# An antibody Fv against the molybdopterin synthase sulfur carrier subunit

Target, molybdopterin synthase sulfur carrier subunit (possibly one domain of it): MIKVLFFAQTRELVGVDSVDVEANFDTVESLRAHLAEQEGKWSLALEAGKLLAAVNQSIVPLETTLQDGDEVAFFPPVTGG

Starting antibody Fv, heavy chain (HC) then light chain (LC): VH: QVQLTESGPGLVAPSQSLSITCTVSGFSLTNYSVHWVRQPPGKGLEWLVVIKIDGNEYYNSALKSRLSISKDNSKSQVFLKMNSLQTDDTAMYYCARGYLMDYWGQGTTLTVSS VL: DIELTQSPATLSVTPGDSVSLSCRASQSIDTDLHWYQQKSHESPRLLIKYASTLQSGIPSRFSGSGSGTDFTLSINSVETEDFGMYFCQQVDDYPRTFGGGTKLEIK

Here is the predicted structure of the unmutated complex.
Amino acid sequence: MIKVLFFAQTRELVGVDSVDVEANFDTVESLRAHLAEQEGKWSLALEAGKLLAAVNQSIVPLETTLQDGDEVAFFPPVTGG
Amino acid sequence: QVQLTESGPGLVAPSQSLSITCTVSGFSLTNYSVHWVRQPPGKGLEWLVVIKIDGNEYYNSALKSRLSISKDNSKSQVFLKMNSLQTDDTAMYYCARGYLMDYWGQGTTLTVSS
Amino acid sequence: DIELTQSPATLSVTPGDSVSLSCRASQSIDTDLHWYQQKSHESPRLLIKYASTLQSGIPSRFSGSGSGTDFTLSINSVETEDFGMYFCQQVDDYPRTFGGGTKLEIK
């Protein structure tokens, strides 16, 4: 299982704090794309060019490989004060 | 590079069936839905059908009895079938990627004429 | 089915003009509305998603606004490359539906 966490505006748009998914995704990008295809504001929240990802608390590129047991976080770039 | 390419018969007689294939590259059909949209000459866009990543299918209400959609994820292909063609089914047929429909194929023309 | 009504049907302008295109939904669709551009002999191109979010690669002279039933696409200082058809699409419910389109043409 992979645990996926959502923070800030990303969390507000998808309406949940977290989801658990089966470890059937090669990369963070494949996980992002799959989740973004859900009904509601998921495709807006998870837009690839406007999103940061972390795996096990380290910010990573979307091409990063995933493994069973990973924790993935999605959140917008911090630009406000 | 994300690409979608439609291929179909071009010319079909009335009452026959249409089969059109959308071949995709640069993305996986396990991660993106695919929609079909048509456009009669000089007219607007008409949404036809979607096949979702979970396999669920949603159809245009007026055309539902004549349409079917299927896919083969391993071949990166989506198939549109329409039965009982009439001359007003003459249109450009497009496939488009995902909930956003952010990438479209170039379209394939279907002419229904005797 | 959710109907989308676009107005005007045709809008004739001179390059440099600023314009607004209207899309009205038959029921509230929140912000679940996309805008597409289609130039002659081309496939549609996504411009605006979720009423107001500019698609990557689209010029900033395009903007969108509205929620509920009334939506607007605005083009600040129309350029010659902007002439063509504009369609709105609702993504609130199935079946998906498009508006009838607005033709933006040179005066």
């Amino acid at each position: 299982m992979i645990k996926v966490l959502f923070f800030a505006q990303t969390r507000e748009l998808v309406g949940v704090d977290s989801v658990d998914v089966e470890a059937n995704f090669d990369t963070v990008e494949s996980l992002r794309a799959h989740l973004a295809e859900q009904e509601g504001k998921w495709s807006l929240a998870l837009e690839a060019g406007k999103l940061l990802a972390a795996v096990n608390q380290s910010i990573v590129p979307l091409e990063t490989t995933l493994q069973d047991g990973d924790e993935v976080a999605f959140f917008p770039p911090v630009t406000g004060g | 590079q994300v690409q979608l390419t439609e291929s179909g018969p071009g010319l079909v007689a009335p009452s026959q069936s249409l089969s059109i294939t959308c071949t995709v590259s640069g993305f996986s059909l396990t991660n993106y839905s695919v929609h079909w949209v048509r456009q009669p000459p000089g007219k607007g866009l008409e949404w036809l059908v979607v096949i979702k990543i979970d396999g669920n299918e949603y159809y245009n209400s007026a055309l539902k009895s004549r349409l079917s959609i299927s896919k083969d994820n391993s071949k990166s292909q989506v198939f549109l079938k329409m039965n009982s063609l009439q001359t007003d089914d003459t249109a450009m047929y497009y496939c488009a990627r995902g909930y956003l429909m952010d990438y479209w194929g170039q379209g394939t023309t279907l002419t229904v004429s005797s | 089915d959710i109907e989308l009504t676009q107005s005007p049907a045709t809008l004739s302008v001179t390059p440099g003009d600023s314009v607004s295109l209207s899309c009205r939904a038959s029921q509230s669709i929140d912000t679940d509305l996309h805008w597409y551009q289609q130039k002659s002999h081309e496939s549609p191109r996504l411009l605006i998603k979720y009423a107001s979010t500019l698609q990557s690669g689209i010029p900033s002279r395009f903007s969108g606004s509205g929620s509920g039933t009334d939506f607007t696409l605005s083009i600040n200082s129309v350029e010659t490359e902007d002439f063509g058809m504009y369609f709105c699409q609702q993504v609130d419910d199935y079946p998906r539906t498009f508006g009838g389109g607005t033709k933006l043409e040179i005066k």

The target is a small protein that carries sulfur for molybdenum cofactor synthesis. Everything below, structures and outcomes alike, was computed by a prediction model rather than measured, and real binding may differ. Residues marked HC or LC belong to the binder, and each chain is numbered sequentially; unmarked residues belong to the target.

The site is a mostly helical, strongly charged patch. Glu37, Glu39 and Glu47 supply negative charge, and Arg32, Lys41 and Lys50 positive charge. Among them lie His34, Ser43 and the small greasy spots Ala33 and Leu44. In the starting model, the HC covered the stretch around His34 and Glu37, while the LC covered Glu39 to Glu47. Each round below was compared with the current lead, which at first was the starting design.

## HC Y99A

This round changed HC Tyr99, in CDR-H3, to alanine. The variant was predicted to bind more strongly and became the current lead. The tyrosine had packed on Glu39, and its backbone had hydrogen-bonded to Glu37. Alanine kept only the backbone bond. Nearby, HC Lys52 gained a hydrogen bond to the backbone of Glu37 and LC Thr31 one to Lys41, though LC Asp32 lost its salt bridge with Lys41. The smaller side chain may have let its neighbours settle better.

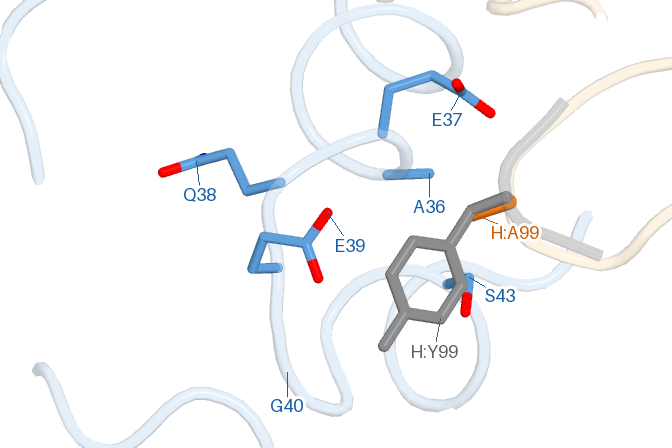
HC Y99A, with the old side chain in gray, the new one in orange and target residues including Glu37, Glu39 and Ser43 in blue. These views use one predicted model apiece and draw its polar contacts as dashes; only those that persist from model to model count as bonds in the text.

## HC L100E + LC D32M + LC T53V

One change fell in CDR-H3 (L100E), one in CDR-L1 (D32M) and one in CDR-L2 (T53V). Together they scored above the current lead and replaced it. HC Leu100 had packed on Ser43; glutamate still did, and added a hydrogen bond. LC Asp32 had hardly met Lys41, whereas methionine packed on Gly40 and Lys41. LC Val53 kept threonine's packing on Leu44. A polar partner for Ser43 plausibly helped, but the three effects can't be separated.

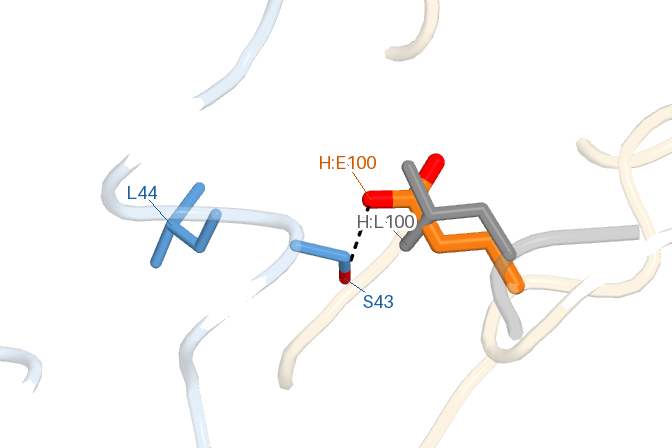
HC L100E beside Ser43 and Leu44.

## HC A99H + LC K49R + LC V53T

Here HC Ala99 became histidine, LC Lys49 in the framework became arginine, and LC Val53 went back to threonine. The variant ranked about level with the current lead, which stayed in place. HC His99 kept the backbone hydrogen bond to Glu37, LC Arg49 kept the salt bridge with Glu47 but sat close to the like-charged Lys50, and LC Thr53 still packed on Leu44. With the main contacts preserved, a near tie is unsurprising.

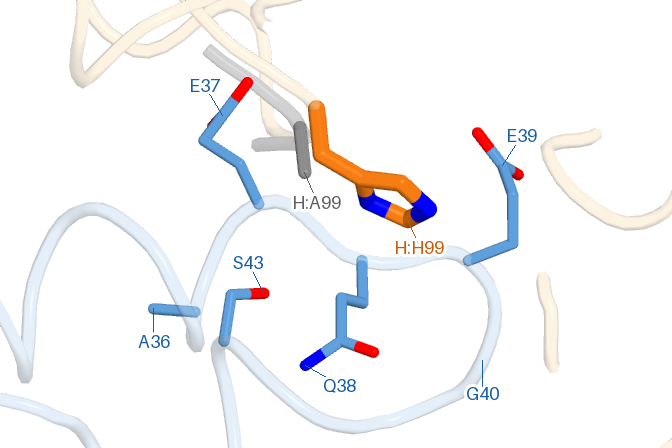
HC A99H near Glu37, Glu39 and Ser43.

## HC Y32R + HC K52R + HC G98R

Three arginines went into the HC, one in each CDR: Y32R, K52R and G98R. Predicted affinity was far lower, and the lead was unchanged. HC Tyr32 had packed on Ala33; its replacement lay close to the target's own Arg32. HC Arg52 held its predecessor's contacts with Glu37 and Glu39, and HC Arg98 even gained a salt bridge with Glu37 and a hydrogen bond to Ser43. Yet HC Asn31, Ala99 and Glu100 each lost a contact. Repulsion between like charges at Arg32 is a likely contributor.

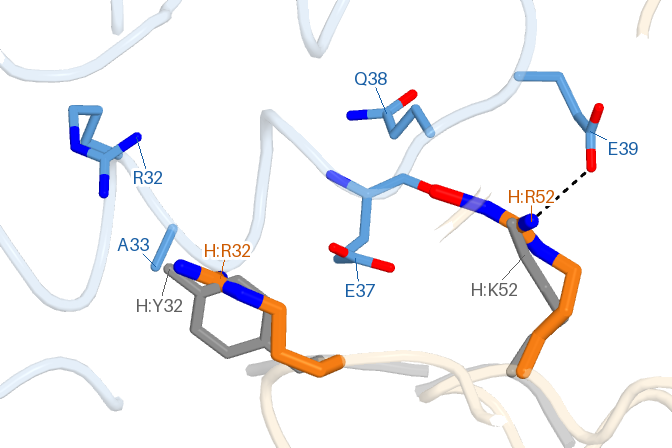
HC Y32R and K52R near Arg32, Ala33, Glu37 and Glu39.

## HC N31T + LC V53T + LC Y94N

These changes touched CDR-H1 (N31T), CDR-L2 (V53T) and CDR-L3 (Y94N). The variant ranked far lower than the current lead, which was kept. HC Asn31 had packed on Ala33, but threonine made only slight contact with His34 and Glu37. LC Thr53 turned from Leu44 to Glu47, packing on it and hydrogen-bonding to it. LC Tyr94 had packed on and hydrogen-bonded to Glu39; the smaller asparagine, with no aromatic ring, hardly reached it. HC Glu100 also lost both its contacts with Ser43.

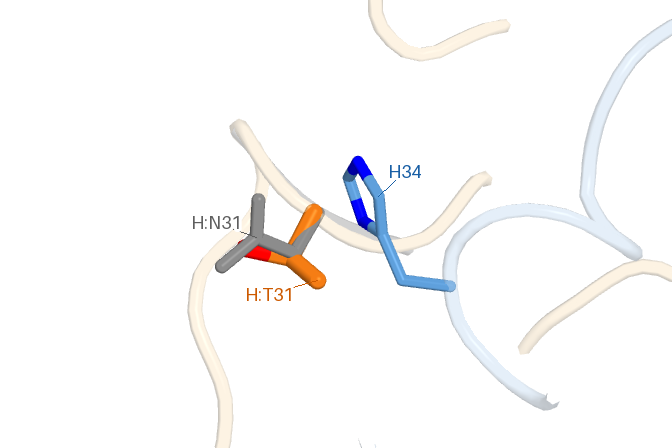
HC N31T near His34, with the old binder laid onto the new pose.

## HC S33K + LC D30I + LC L54I

This set placed lysine at HC Ser33 in CDR-H1 and isoleucine at LC Asp30 in CDR-L1 and LC Leu54 in CDR-L2. It was predicted to weaken binding badly, so the lead stood. HC Lys33 looked well placed: it bonded to the backbone of Glu37 and formed a salt bridge with Glu39. LC Asp30, however, had held a salt bridge with Lys41 that uncharged isoleucine can't make, which may explain part of the loss. LC Leu54 had made little contact to begin with.

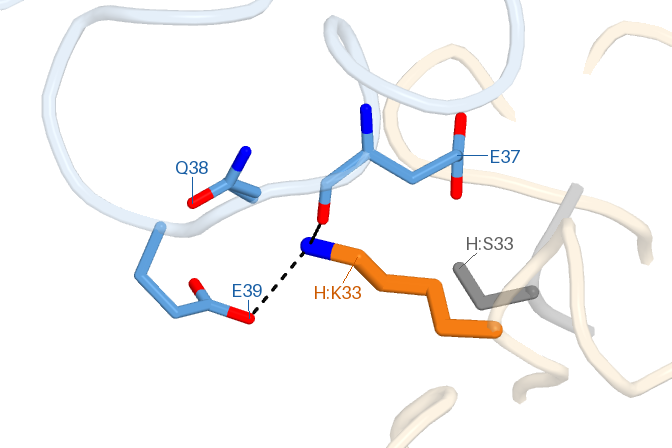
HC S33K near Glu37, Gln38 and Glu39.

## LC V53T + LC Y94D + LC R96W

All three changes were in the LC: V53T in CDR-L2, then Y94D and R96W in CDR-L3. By the score the variant was far inferior, and the lead remained. The model couldn't place it on the target with confidence, so its contacts can't be read. In the lead, LC Tyr94 and Arg96 both engaged Glu39. Aspartate would bring like charge there, and tryptophan would remove the positive partner, a plausible cause of the drop.

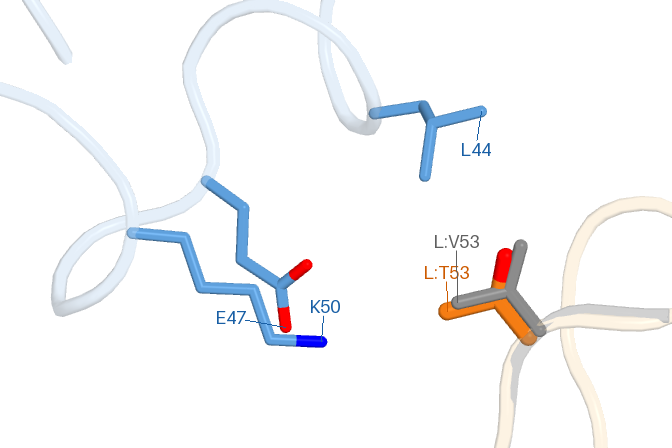
LC V53T near Leu44, Glu47 and Lys50, with the variant laid onto the current lead's pose.

## HC I53D + HC A99H + HC E100L

The HC changed at Ile53 in CDR-H2, to aspartate, and at two CDR-H3 positions, A99H and E100L. The result scored below the current lead, which was retained. HC Ile53 had packed on His34 and Glu37; aspartate offered only a hydrogen bond to His34. HC His99 kept the backbone bond to Glu37. HC Leu100 still packed on Ser43 but, lacking a polar side chain, couldn't keep glutamate's hydrogen bond. Either loss could have contributed.

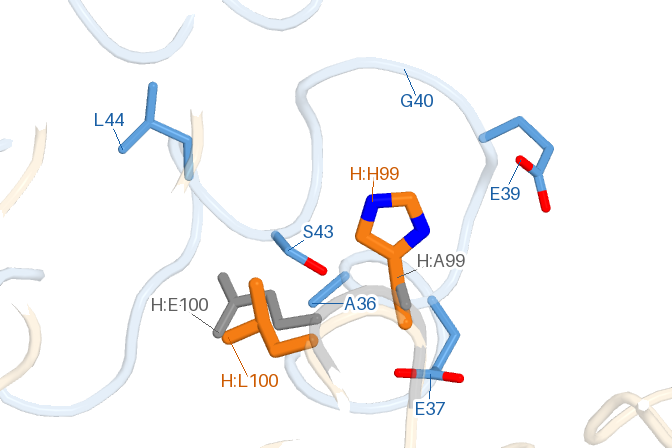
HC A99H and E100L near Glu37, Glu39, Ser43 and Leu44.

## HC A99H + LC K49R + LC Y94F

This round combined HC A99H in CDR-H3, LC K49R in the framework and LC Y94F in CDR-L3. Predicted affinity was higher, and the variant became the current lead. HC His99 kept the backbone bond to Glu37, and LC Arg49 kept the salt bridge with Glu47, again close to Lys50. LC Phe94 gave up tyrosine's hydrogen bond to Glu39 but still packed on it. HC Tyr32 gained packing on Glu37, while HC Lys52 lost its bond to that residue's backbone. These mixed contacts don't clearly explain the gain, nor show which change produced it.

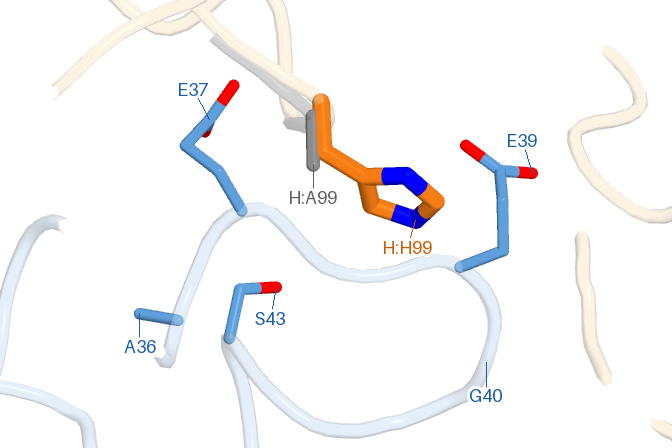
HC A99H near Glu37, Glu39, Gly40 and Ser43.

## HC S33Y + HC G98R + HC E100D

Tyrosine replaced HC Ser33 in CDR-H1, and CDR-H3 took G98R and E100D. Binding was predicted to be much weaker, and the lead held its place. HC Ser33 had made two hydrogen bonds to Glu37, one through its backbone; tyrosine only packed there, as did HC Arg98. Aspartate, one carbon shorter than glutamate, had little contact with Ser43. Other CDR-H1 contacts with Ala33 and His34 went too, perhaps because the larger side chains didn't fit.

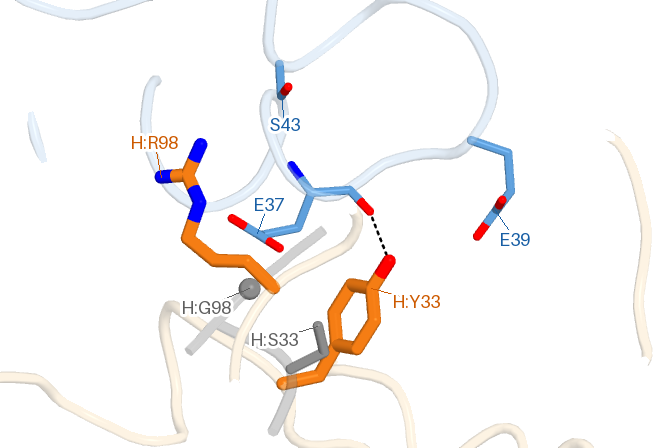
HC S33Y and G98R near Glu37, Glu39 and Ser43.

## HC G98T

A single change put threonine at HC Gly98 in CDR-H3. The variant ranked lower than the current lead, which didn't change. Glycine had hardly met Glu37, and threonine made no lasting contact at all. The cost appeared around it: HC His99 lost its backbone bond to Glu37, HC Glu100 its packing on Ser43, and HC Tyr32 its packing on Glu37. Two new hydrogen bonds, from HC Tyr32 to Arg32 and from HC Lys52 to the backbone of Glu37, didn't make up for this. Added bulk probably disturbed the loop.

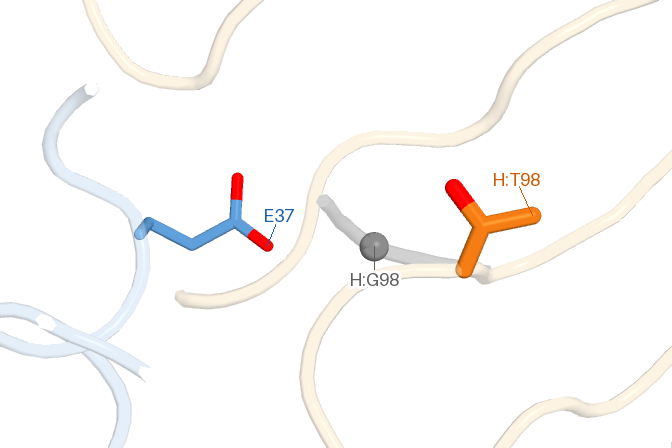
HC G98T near Glu37.

## HC E100F + LC Y50K + LC F94E

Phenylalanine went in at HC Glu100, lysine at LC Tyr50 in CDR-L2 and glutamate at LC Phe94. The variant scored far below the current lead, which was kept, and the model found no trustworthy placement for it. LC Tyr50 had been a hub, touching Gly40, Lys41, Ser43 and Leu44. Lysine there would face Lys41, and glutamate at LC 94 would face Glu39, so repulsion is a reasonable suspicion.

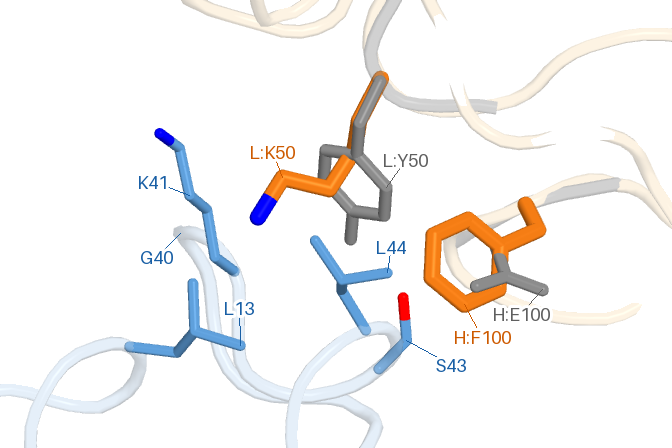
LC Y50K and HC E100F near Gly40, Lys41, Ser43 and Leu44, with the variant laid onto the current lead's pose.

## HC N31L + HC I53Q + HC G98L

Each HC CDR took one change: N31L, I53Q and G98L. The combination was far inferior by the score, and the lead stayed. HC Leu31 packed on Ser30 and Ala33 but let go of His34, and HC Gln53 also lost His34 while keeping Glu37. HC Leu98 found no stable partner. HC Glu100 swapped its hydrogen bond to Ser43 for a salt bridge with Arg32. The weaker hold on His34 may matter most.

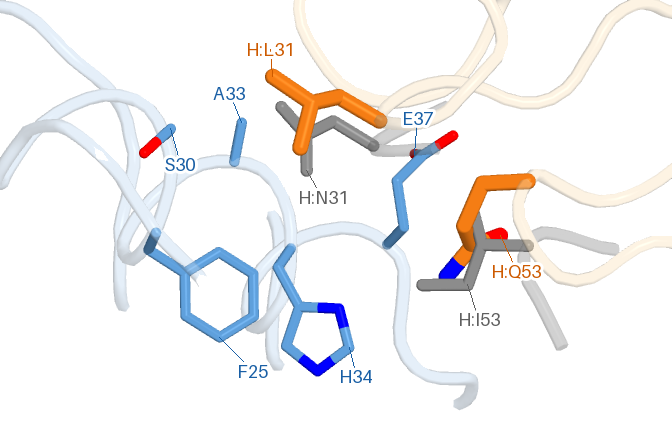
HC N31L and I53Q near Ser30, Ala33, His34 and Glu37.

## HC H99K

Lysine replaced HC His99, with nothing else altered. Predicted affinity was lower, and the lead was unchanged. On paper the contacts improved: the backbone bond to Glu37 stayed, and lysine added a salt bridge with Glu39 and a hydrogen bond to the backbone of Gly40. The one listed loss was LC Tyr50's own bond to that Gly40 backbone. The contacts don't account for the result beyond this possible competition.

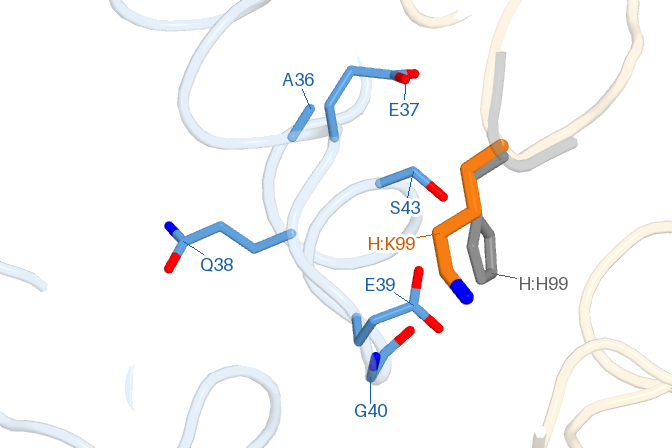
HC H99K near Glu37, Glu39, Gly40 and Ser43.

## HC I53T + LC R49K + LC F94N

HC Ile53 became threonine, LC Arg49 returned to lysine, and LC Phe94 became asparagine. The variant was predicted to bind less well than the current lead, which remained. HC Thr53 packed on Glu37 but no longer on His34. LC Lys49 kept the salt bridge with Glu47. LC Asn94 hardly met Glu39, and LC Arg96 lost its salt bridge with the same residue. Losing the aromatic ring at LC 94 may have loosened this corner.

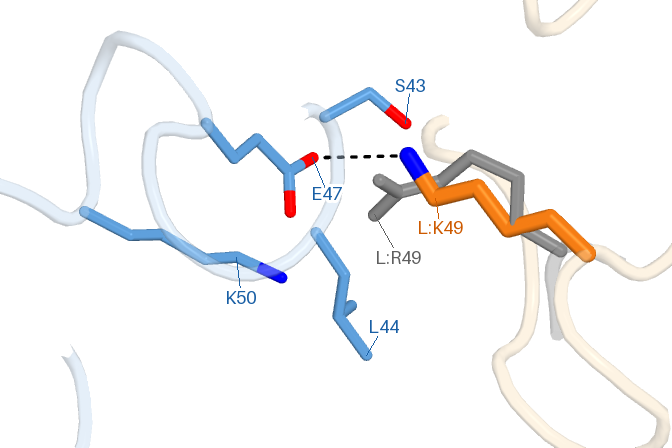
LC R49K near Ser43, Leu44, Glu47 and Lys50.

## HC T30N + HC N31Q + LC D30N

This round altered two neighbours in CDR-H1, T30N and N31Q, and LC Asp30 in CDR-L1, to asparagine. It ranked far below the current lead, which was kept. The binder shifted on the target. HC Gln31 reached Asn24 and Phe25, but HC Asn30 lost its backbone bond to His34, and HC Glu100 left Ser43 for Arg32. LC Asn30, with no charge, couldn't hold the salt bridge with Lys41, a likely part of the cost.

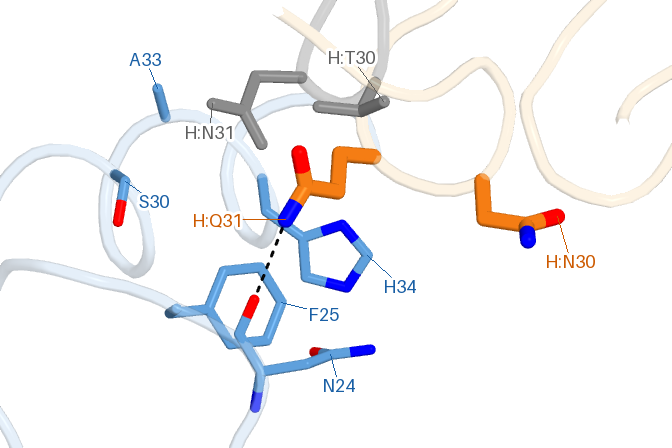
HC N31Q and T30N near Asn24, Phe25, Ala33 and His34.

## HC I53S + LC D30Q + LC R96H

Serine replaced HC Ile53, glutamine LC Asp30 and histidine LC Arg96. The variant was predicted to bind far more weakly, so the lead stood. HC Ser53 had little contact with His34 or Glu37, LC Gln30 none that lasted with the target, and LC His96 had a hydrogen bond to Glu39 instead of a salt bridge. HC His99 gained packing on Glu39. Three anchors were reduced at once, the probable reason for the drop.

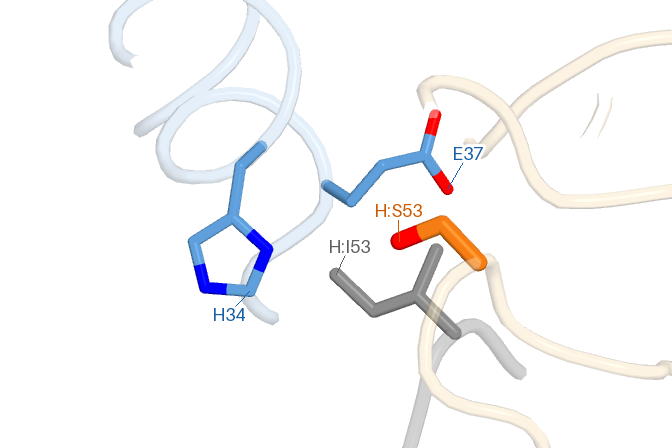
HC I53S near His34 and Glu37.

## The final design

The overall best was the variant with HC A99H, LC K49R and LC Y94F, built on the earlier gains. It ranked far above the start, with a confidently predicted interface. Relative to the start it carries HC Y99H and L100E, and LC D32M, K49R, T53V and Y94F.

Final design, heavy chain then light chain: VH: QVQLTESGPGLVAPSQSLSITCTVSGFSLTNYSVHWVRQPPGKGLEWLVVIKIDGNEYYNSALKSRLSISKDNSKSQVFLKMNSLQTDDTAMYYCARGHEMDYWGQGTTLTVSS VL: DIELTQSPATLSVTPGDSVSLSCRASQSIDTMLHWYQQKSHESPRLLIRYASVLQSGIPSRFSGSGSGTDFTLSINSVETEDFGMYFCQQVDDFPRTFGGGTKLEIK

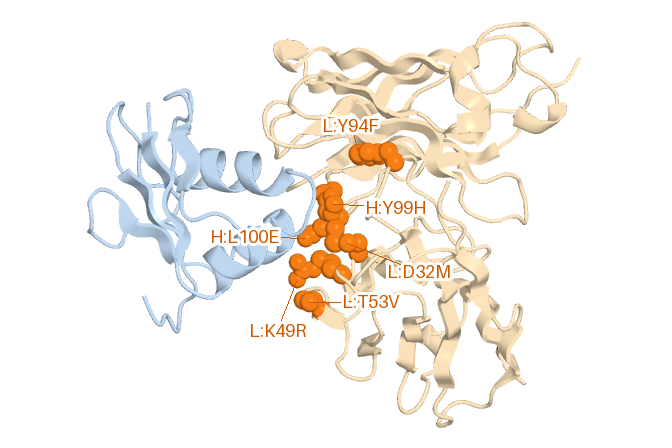
The whole final complex, with the target in pale blue, the binder in pale orange and the side chains that differ from the start as orange spheres.

## What this target wants from a binder

The predictions favor matching the target's charges. Acidic LC Asp30 pairs with Lys41, and every uncharged replacement came in a much weaker combination. Basic LC Arg96 and HC Lys52 pair with Glu39. At LC 49, lysine and arginine both reach Glu47, and the runs don't settle which is better.

Around His34 and Glu37, the predictions favor keeping HC Thr30, Asn31, Tyr32 and Ser33, with greasy HC Ile53 alongside. Polar or acidic replacements at HC 53 all lost packing and ranked lower, though always alongside other changes.

CDR-H3 appears to need a slim HC Gly98: threonine alone lowered the ranking, and larger residues appeared only in much weaker sets. At HC 99, alanine beat tyrosine and lysine fell below histidine, each as a single change; histidine against alanine remains unresolved. HC Glu100 suits Ser43, and aspartate, leucine and phenylalanine there all came in weaker combinations.

On the LC, Tyr50 spans Gly40 to Leu44 and looks worth keeping, as does the packing of Met32 on Gly40 and Lys41. Valine or threonine can serve at LC 53. LC 94 favors an aromatic ring over Glu39; asparagine and acidic residues there always came in weaker sets.

The things to avoid are positive charge near Arg32 or Lys41, negative charge near Glu39, and bulk at HC 98. New contacts alone are no guarantee: several variants gained salt bridges and still ranked lower.